Student: The target is an XLR/SYCP3/FAM9 domain-containing protein from Araneidae.

Target sequence: MEGKEKAVEVFKSEFYTMAQQATDELKKMKQVEEKIENLLKLKEKGKEKERKAYFLQLQEFKKLNEEFSKGMHDLELNQSKQCAEVLDELRRDISQLQKKILVETQQKEMGNIRKHLKQSLF

Starting binder: GGGGGEEEEEEEEELRELIEKYIEILERLEAQLLETAEKARRLIEEFEDDEDDEEAREIIANARSTIAKAEAGAAIARELIALLS

Co-folded model of the target and the binder:
Amino acid sequence: MEGKEKAVEVFKSEFYTMAQQATDELKKMKQVEEKIENLLKLKEKGKEKERKAYFLQLQEFKKLNEEFSKGMHDLELNQSKQCAEVLDELRRDISQLQKKILVETQQKEMGNIRKHLKQSLF
Amino acid sequence: GGGGGEEEEEEEEELRELIEKYIEILERLEAQLLETAEKARRLIEEFEDDEDDEEAREIIANARSTIAKAEAGAAIARELIALLS
């Protein structure tokens, strides 16, 4: 019982963190899109004479593009790895719970609980 | 033991809801990445005839980098969604 409750708490914390990180990346991508849109608008209006506005938007696009590249690299390395590790821990915890229940007469009840949890997560 | 089963189901439902929320965020991120890549392609199209201009070349180079990273990120988001689904 303690092992199952601790495992669920760990999974909740890890997925909450991953969700928050993904939300931050979404916000960054909306900023990148905004700068692209501003550059398109300046070009469409034929305002190349407004060099100051054009230069400022280009500078912001370059800054956000670098931050975006770091965000995508972090997404690949951190969230993919963390998600795989969380799933591996869940699989191991289910296996350990099955072995514990084997000694007791309520093997079906705990098996149903684990099956329900697995279905809920995957 | 009577009450323990209901409390465990409530916690399992909370965990599932959190995972579904994360999946929804990943779906929005995938869509935004692909939309940004599309707009970056339009940026290249608008500036490709100005390749003698150093600033236009910088815009095109950054747009190409954006497209490459956005499409790679969208593929990663799709893989995470598939893993969690």
């Amino acid at each position: 019982m303690e092992g199952k409750e601790k495992a669920v708490e760990v999974f909740k914390s890890e997925f909450y963190t991953m969700a928050q990180q993904a939300t931050d990346e979404l916000k960054k991508m909306k900023q990148v899109e905004e700068k692209i849109e501003n550059l398109l608008k300046l070009k469409e209006k034929g305002k190349e004479k407004e060099r100051k506005a054009y230069f400022l938007q280009l500078q912001e696009f370059k800054k956000l593009n670098e931050e975006f590249s770091k965000g995508m690299h972090d997404l690949e390395l951190n969230q993919s790895k963390q998600c795989a590790e969380v799933l591996d821990e869940l699989r191991r915890d289910i296996s350990q719970l099955q072995k514990k229940i084997l000694v007791e007469t309520q093997q079906k009840e705990m098996g149903n609980i684990r099956k329900h949890l697995k279905q809920s997560l995957f | 033991g009577g009450g323990g089963g209901e409390e465990e189901e409530e916690e399992e439902e909370e965990l599932r809801e959190l995972i579904e929320k994360y999946i929804e965020i990943l779906e929005r991120l995938e869509a935004q990445l692909l939309e940004t890549a599309e707009k970056a392609r339009r940026l290249i199209e608008e500036f490709e005839d100005d390749e003698d201009d150093e600033e236009a070349r910088e815009i095109i180079a950054n747009a190409r980098s954006t497209i490459a990273k956005a499409e790679a990120g969208a593929a990663i988001a799709r893989e995470l969604i598939a893993l969690l689904s």

Tutor: Every structure and outcome here is a computed prediction, with nothing measured in a lab.

Student: What do the binder mutations Y22L, L29I and E35Q do together?

Tutor: Y22 rests on target F15, M18, A19 and A22 and hydrogen-bonds to Q79. L29 touches target E25 and L26, and E35 sits near the like-charged target E33. The mutant is a poorer predicted binder than the start, which remains the baseline. It has no reliable placement. Losing the ring may matter, but the three effects can't be separated.

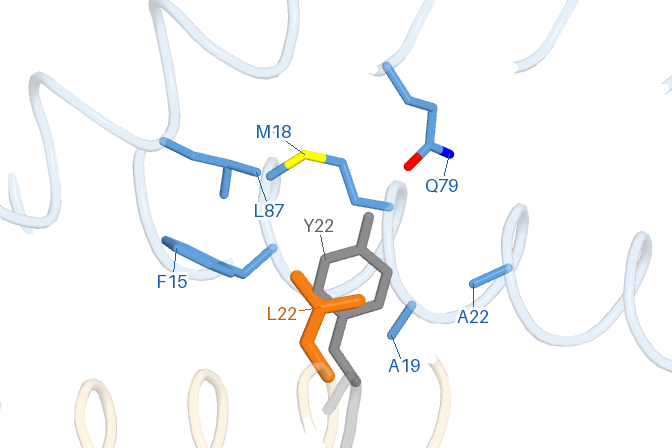
Y22L near target F15, M18, A19 and Q79, with the old side chain gray, the new one orange and target residues blue. In every panel, a dashed line is a polar contact in that particular model; the text counts only contacts that most of the models share.

Student: What about I25Y with A56I?

Tutor: I25, in the first helix, lies against target A19 and A22, while A56, in the second, grazes target Y54. The modelled interface deteriorates, leaving no trustworthy contacts. Either larger side chain might crowd the target.

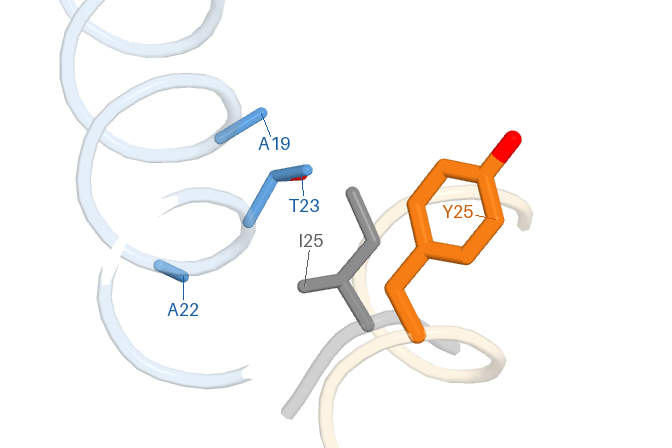
I25Y overlaid on the baseline pose, by target A19, A22 and T23.

Student: And E11Y with A70I?

Tutor: Both positions make only light contact, E11 with target E5 and V8, and A70 with target F68. This is a poorer predicted binder. Its position is uncertain, and those faint contacts don't explain the loss.

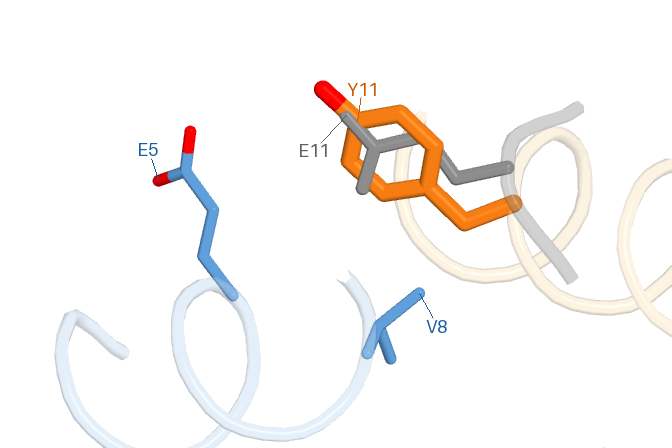
E11Y overlaid on the baseline pose, by target E5 and V8.

Student: What does E46D do alone?

Tutor: E46, late in the first helix, leans on target L40. The modelled interface deteriorates, and no dependable pose emerges. Aspartate keeps the charge but is shorter and less favorable in helices, so reach or helix stability may be responsible.

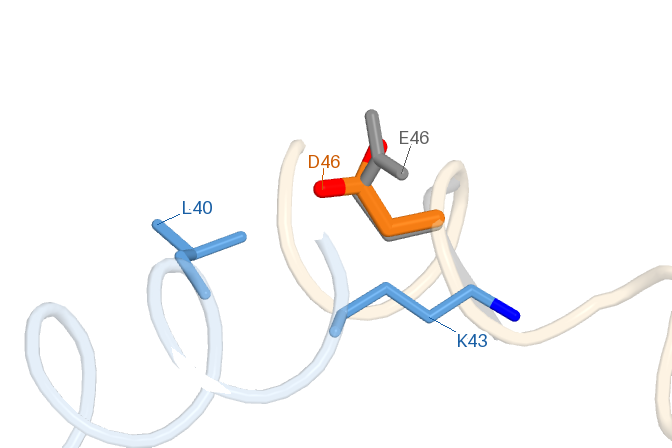
E46D beside target L40 and K43.

Student: How do K39Y and A56F fare?

Tutor: K39 forms salt bridges with target E33 and E37, and A56 skims target Y54. The pair gives a poorer predicted binder that can't be placed with confidence. Removing a positive charge from an acidic patch is a plausible cause, though bulk at binder position 56 could contribute.

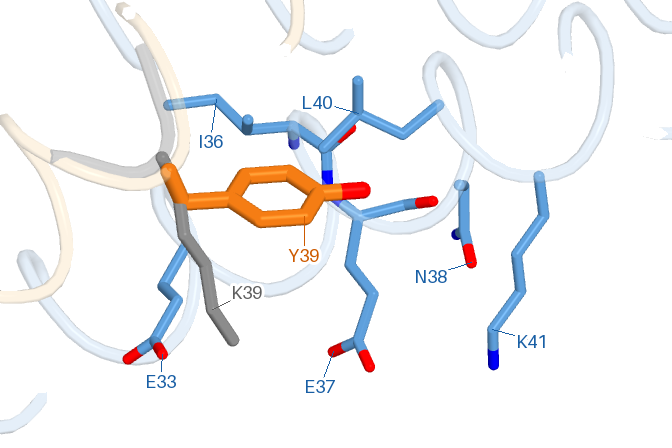
K39Y overlaid on the baseline pose, by target E33, I36 and E37.

Student: What happens with K69T?

Tutor: K69, in the second helix, lies on target F68. The modelled interface holds about level, so the baseline stays. Threonine touches target F68 and M72, while binder Y22 loses target A22. The lysine's charge seems dispensable here.

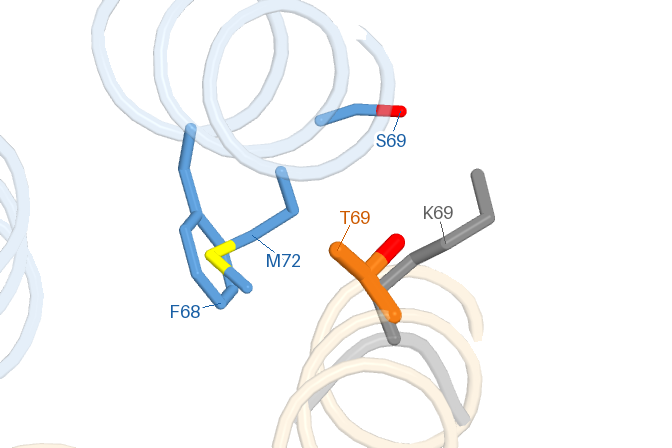
K69T beside target F68, S69 and M72.

Student: And A63F?

Tutor: A63 only brushes target F61. The mutant is a poorer predicted binder, with no clear docking position. The gap beside this alanine may be too small for a ring.

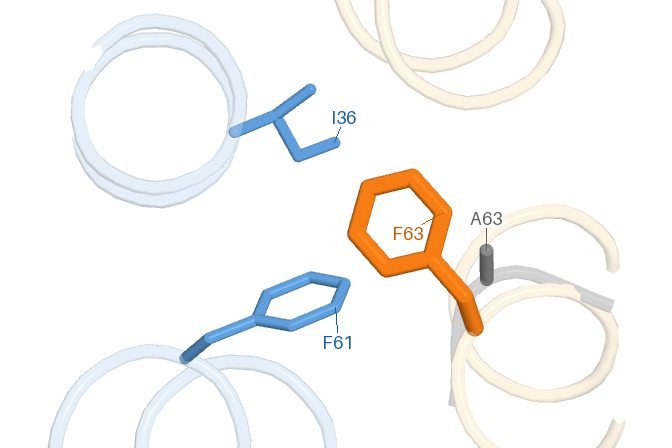
A63F overlaid on the baseline pose, by target I36 and F61.

Student: What about L18V?

Tutor: L18, in the first helix, sits against target K12 and F15. The modelled interface improves, making this the new baseline. Valine keeps target F15 and meets Y16 in place of K12, although binder E14 comes near the like-charged target E9. A compact hydrophobic group may fit better beside those two aromatic rings.

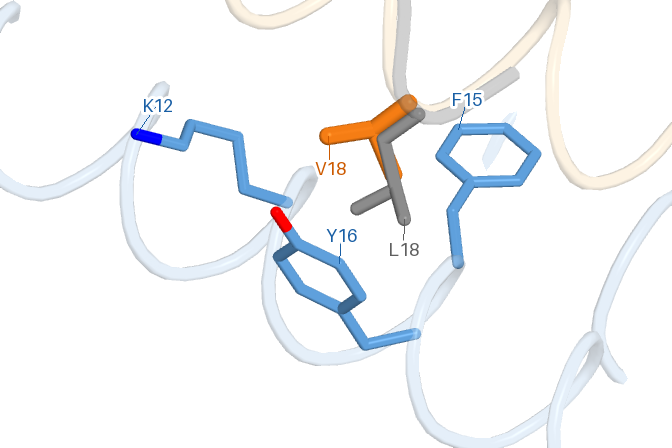
L18V beside target K12, F15 and Y16.

Student: On that baseline, what do L29G and A70E do?

Tutor: L29 contacts target E25 and L26, and A70 now rests on target F68. They yield a poorer predicted binder whose pose is unresolved. Glycine removes packing and tends to loosen helices, while glutamate brings charge to a nonpolar ring, so either could be at fault.

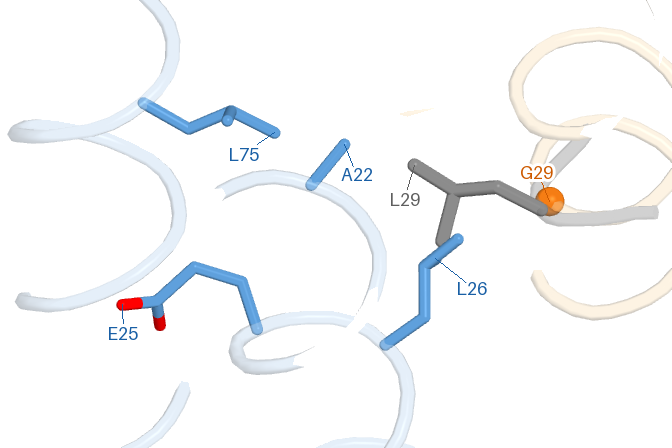
L29G beside target A22, E25, L26 and L75.

Student: Suppose V18A, Y22F and Q32A come together?

Tutor: V18 touches target F15 and Y16. Y22 covers target F15, M18 and A19 and hydrogen-bonds to Q79. Q32 lies along target L26, M29 and K30 and hydrogen-bonds to E33. The modelled interface deteriorates sharply, with no credible pose. The two alanines may strip away too much packing, but no mutation is isolated here.

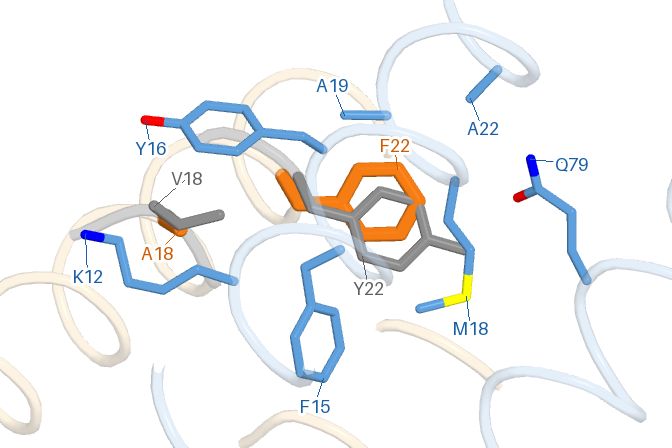
Y22F and V18A overlaid on the baseline pose, by target F15, Y16, M18 and Q79.

Student: How about L29F with F47N?

Tutor: L29 meets target E25 and L26, and F47, at the end of the first helix, meets target K43 and Y54. This is a far poorer predicted binder, and its contacts can't be read reliably. Crowding at binder position 29, loss of the ring at 47, or both could explain it.

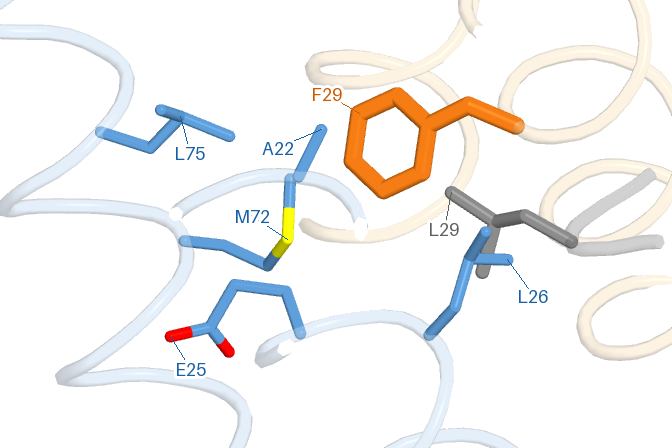
L29F beside target E25, L26, M72 and L75.

Student: What does V18E do?

Tutor: V18 nestles against target F15 and Y16. With glutamate the modelled interface deteriorates, and the binder finds no convincing placement. A charged group probably pays too much to shed water beside those rings, which accommodate leucine and, better still, valine.

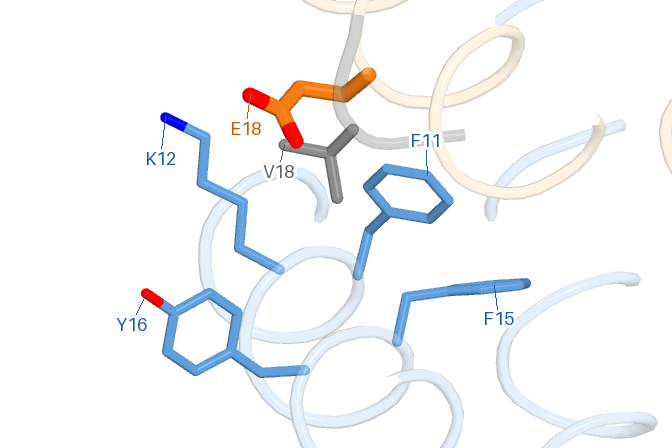
V18E beside target F11, K12, F15 and Y16.

Student: And Y22F by itself?

Tutor: The Y22 ring lies on target F15, M18 and A19, with its hydroxyl bonded to Q79. Predicted binding is essentially unchanged, and the baseline keeps tyrosine. Phenylalanine preserves the packing without the hydrogen bond, and binder V18 picks up target K12. This suggests that the ring matters more than the hydroxyl, and that the earlier triple mutant containing Y22F suffers mainly from one or both alanines.

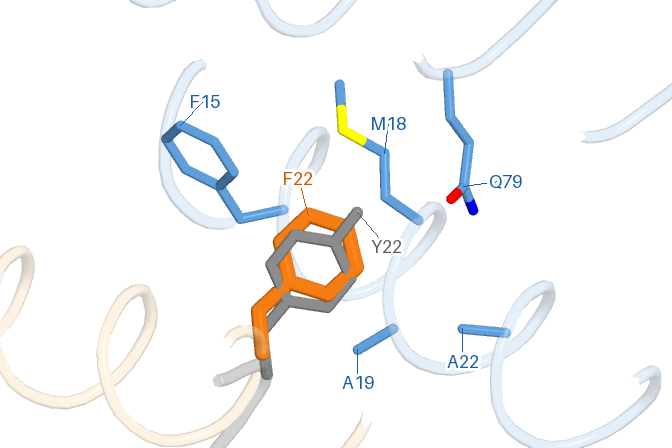
Y22F beside target F15, M18, A19 and Q79.

Student: What comes of E35R with N62Q?

Tutor: E35 presses against the like-charged target E33. N62, in the second helix, touches target F61 and K62 and hydrogen-bonds to N65. The mutant is a better predicted binder, and both mutations join the baseline. R35 forms a salt bridge with target E33, while Q62 keeps the same partners but drops a backbone hydrogen bond. Among other shifts, binder S65 bonds to target N65 and binder K69 leaves target F68. Turning repulsion into attraction is a likely reason, though neither mutation is tested alone.

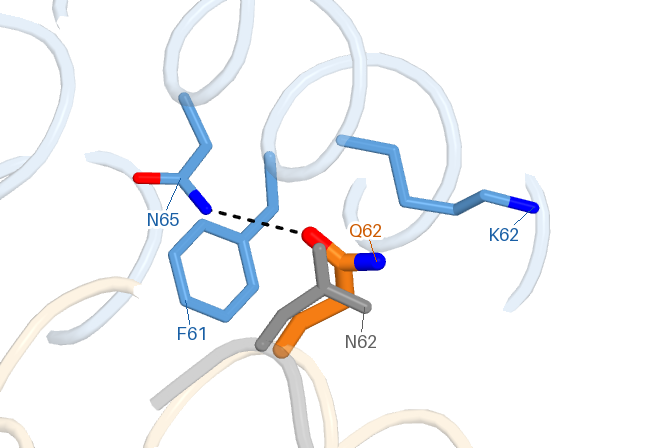
N62Q beside target F61, K62 and N65.

Student: What about E11S, E55I and T66A?

Tutor: E11 sits near the like-charged target E5, E55 forms a salt bridge with target R51, and T66 hydrogen-bonds to target N65. The modelled interface improves, so all three carry forward. S11 hydrogen-bonds to target E9, I55 rests against target R51, and A66 meets target F61. Binder L15 gains target V8, while binder D53 and E58 lose salt bridges to target K47 and K62. Less repulsion and added nonpolar contact may outweigh the lost polar bonds, but the credit can't be divided.

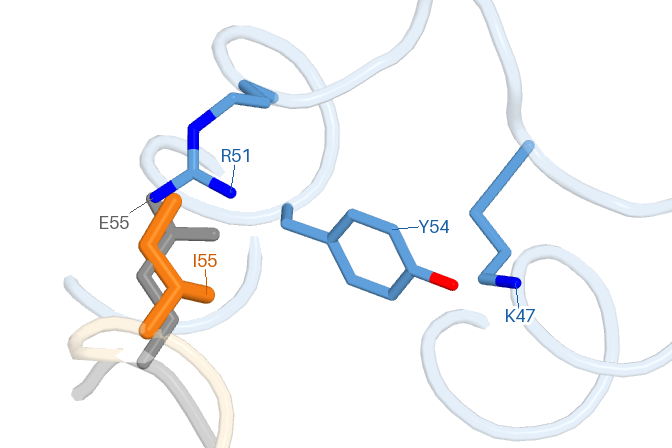
E55I beside target K47, R51 and Y54.

Student: How do Y22Q, Q32A and L33I fare?

Tutor: Y22 engages target F15, M18, A19 and Q79. Q32 contacts target L26, M29, K30 and E33, and L33 touches target M29 and F68. The result is a much poorer predicted binder without a reliable pose, so the baseline stands. Losing the ring may hurt, and Q32A appears in another steep decline, but neither is isolated.

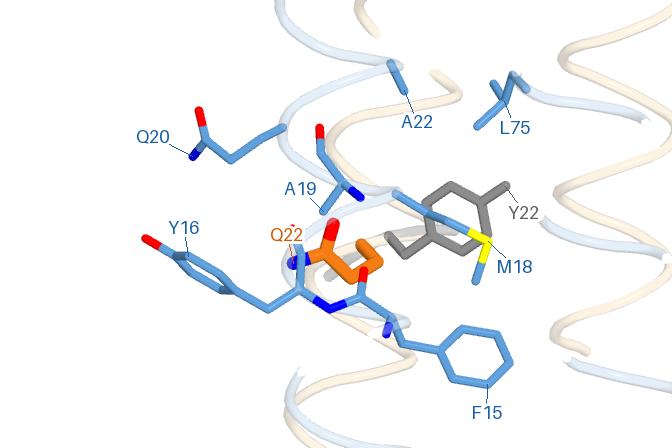
Y22Q overlaid on the baseline pose, by target F15, M18, A19 and A22.

Student: Which design is best overall?

Tutor: The one carrying E11S, L18V, E35R, E55I, N62Q and T66A. It is a far better predicted binder than the start, with a confidently modelled interface.

Its sequence: GGGGGEEEEESEEELREVIEKYIEILERLEAQLLRTAEKARRLIEEFEDDEDDEIAREIIAQARSAIAKAEAGAAIARELIALLS

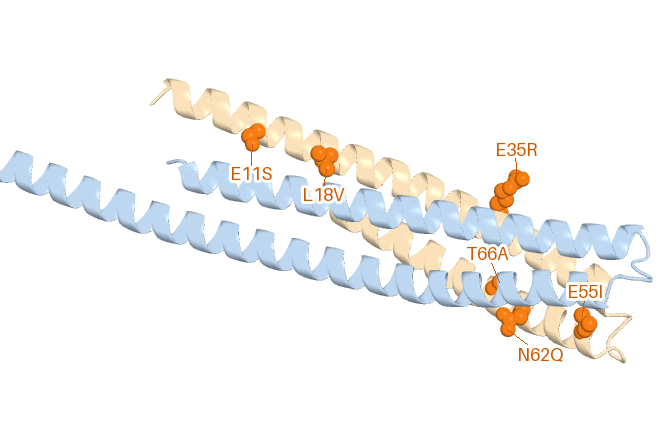
The whole final complex, with the target pale blue, the binder pale orange and side chains that differ from the start as orange spheres.

Student: So what does this target want from a binder?

Tutor: The predictions favor a long, largely nonpolar stripe on the binder's first helix. Around target F15, that means binder L15 and I19, a compact valine at 18 and an aromatic ring at 22, with the hydroxyl optional. Binder I25, L29, Q32 and L33 continue the stripe past target L26 and M29, and binder L43 and F47 reach target L40 and Y54, though none of these is tested singly.

Target E33 and E37 appear to suit positive partners, supplied by binder R35 and K39, and a small neutral polar residue at binder position 11 fits near target E5 and E9. On the second helix, the favored design places binder I55 against target R51, and binder Q62 and A66 against target F61.

The predictions argue against glutamate at binder position 18, aspartate at 46 and a bulky ring at 63. More tentatively, since the evidence comes from combined mutations, they discourage replacing binder L29, trimming Q32, or enlarging A56 and A70.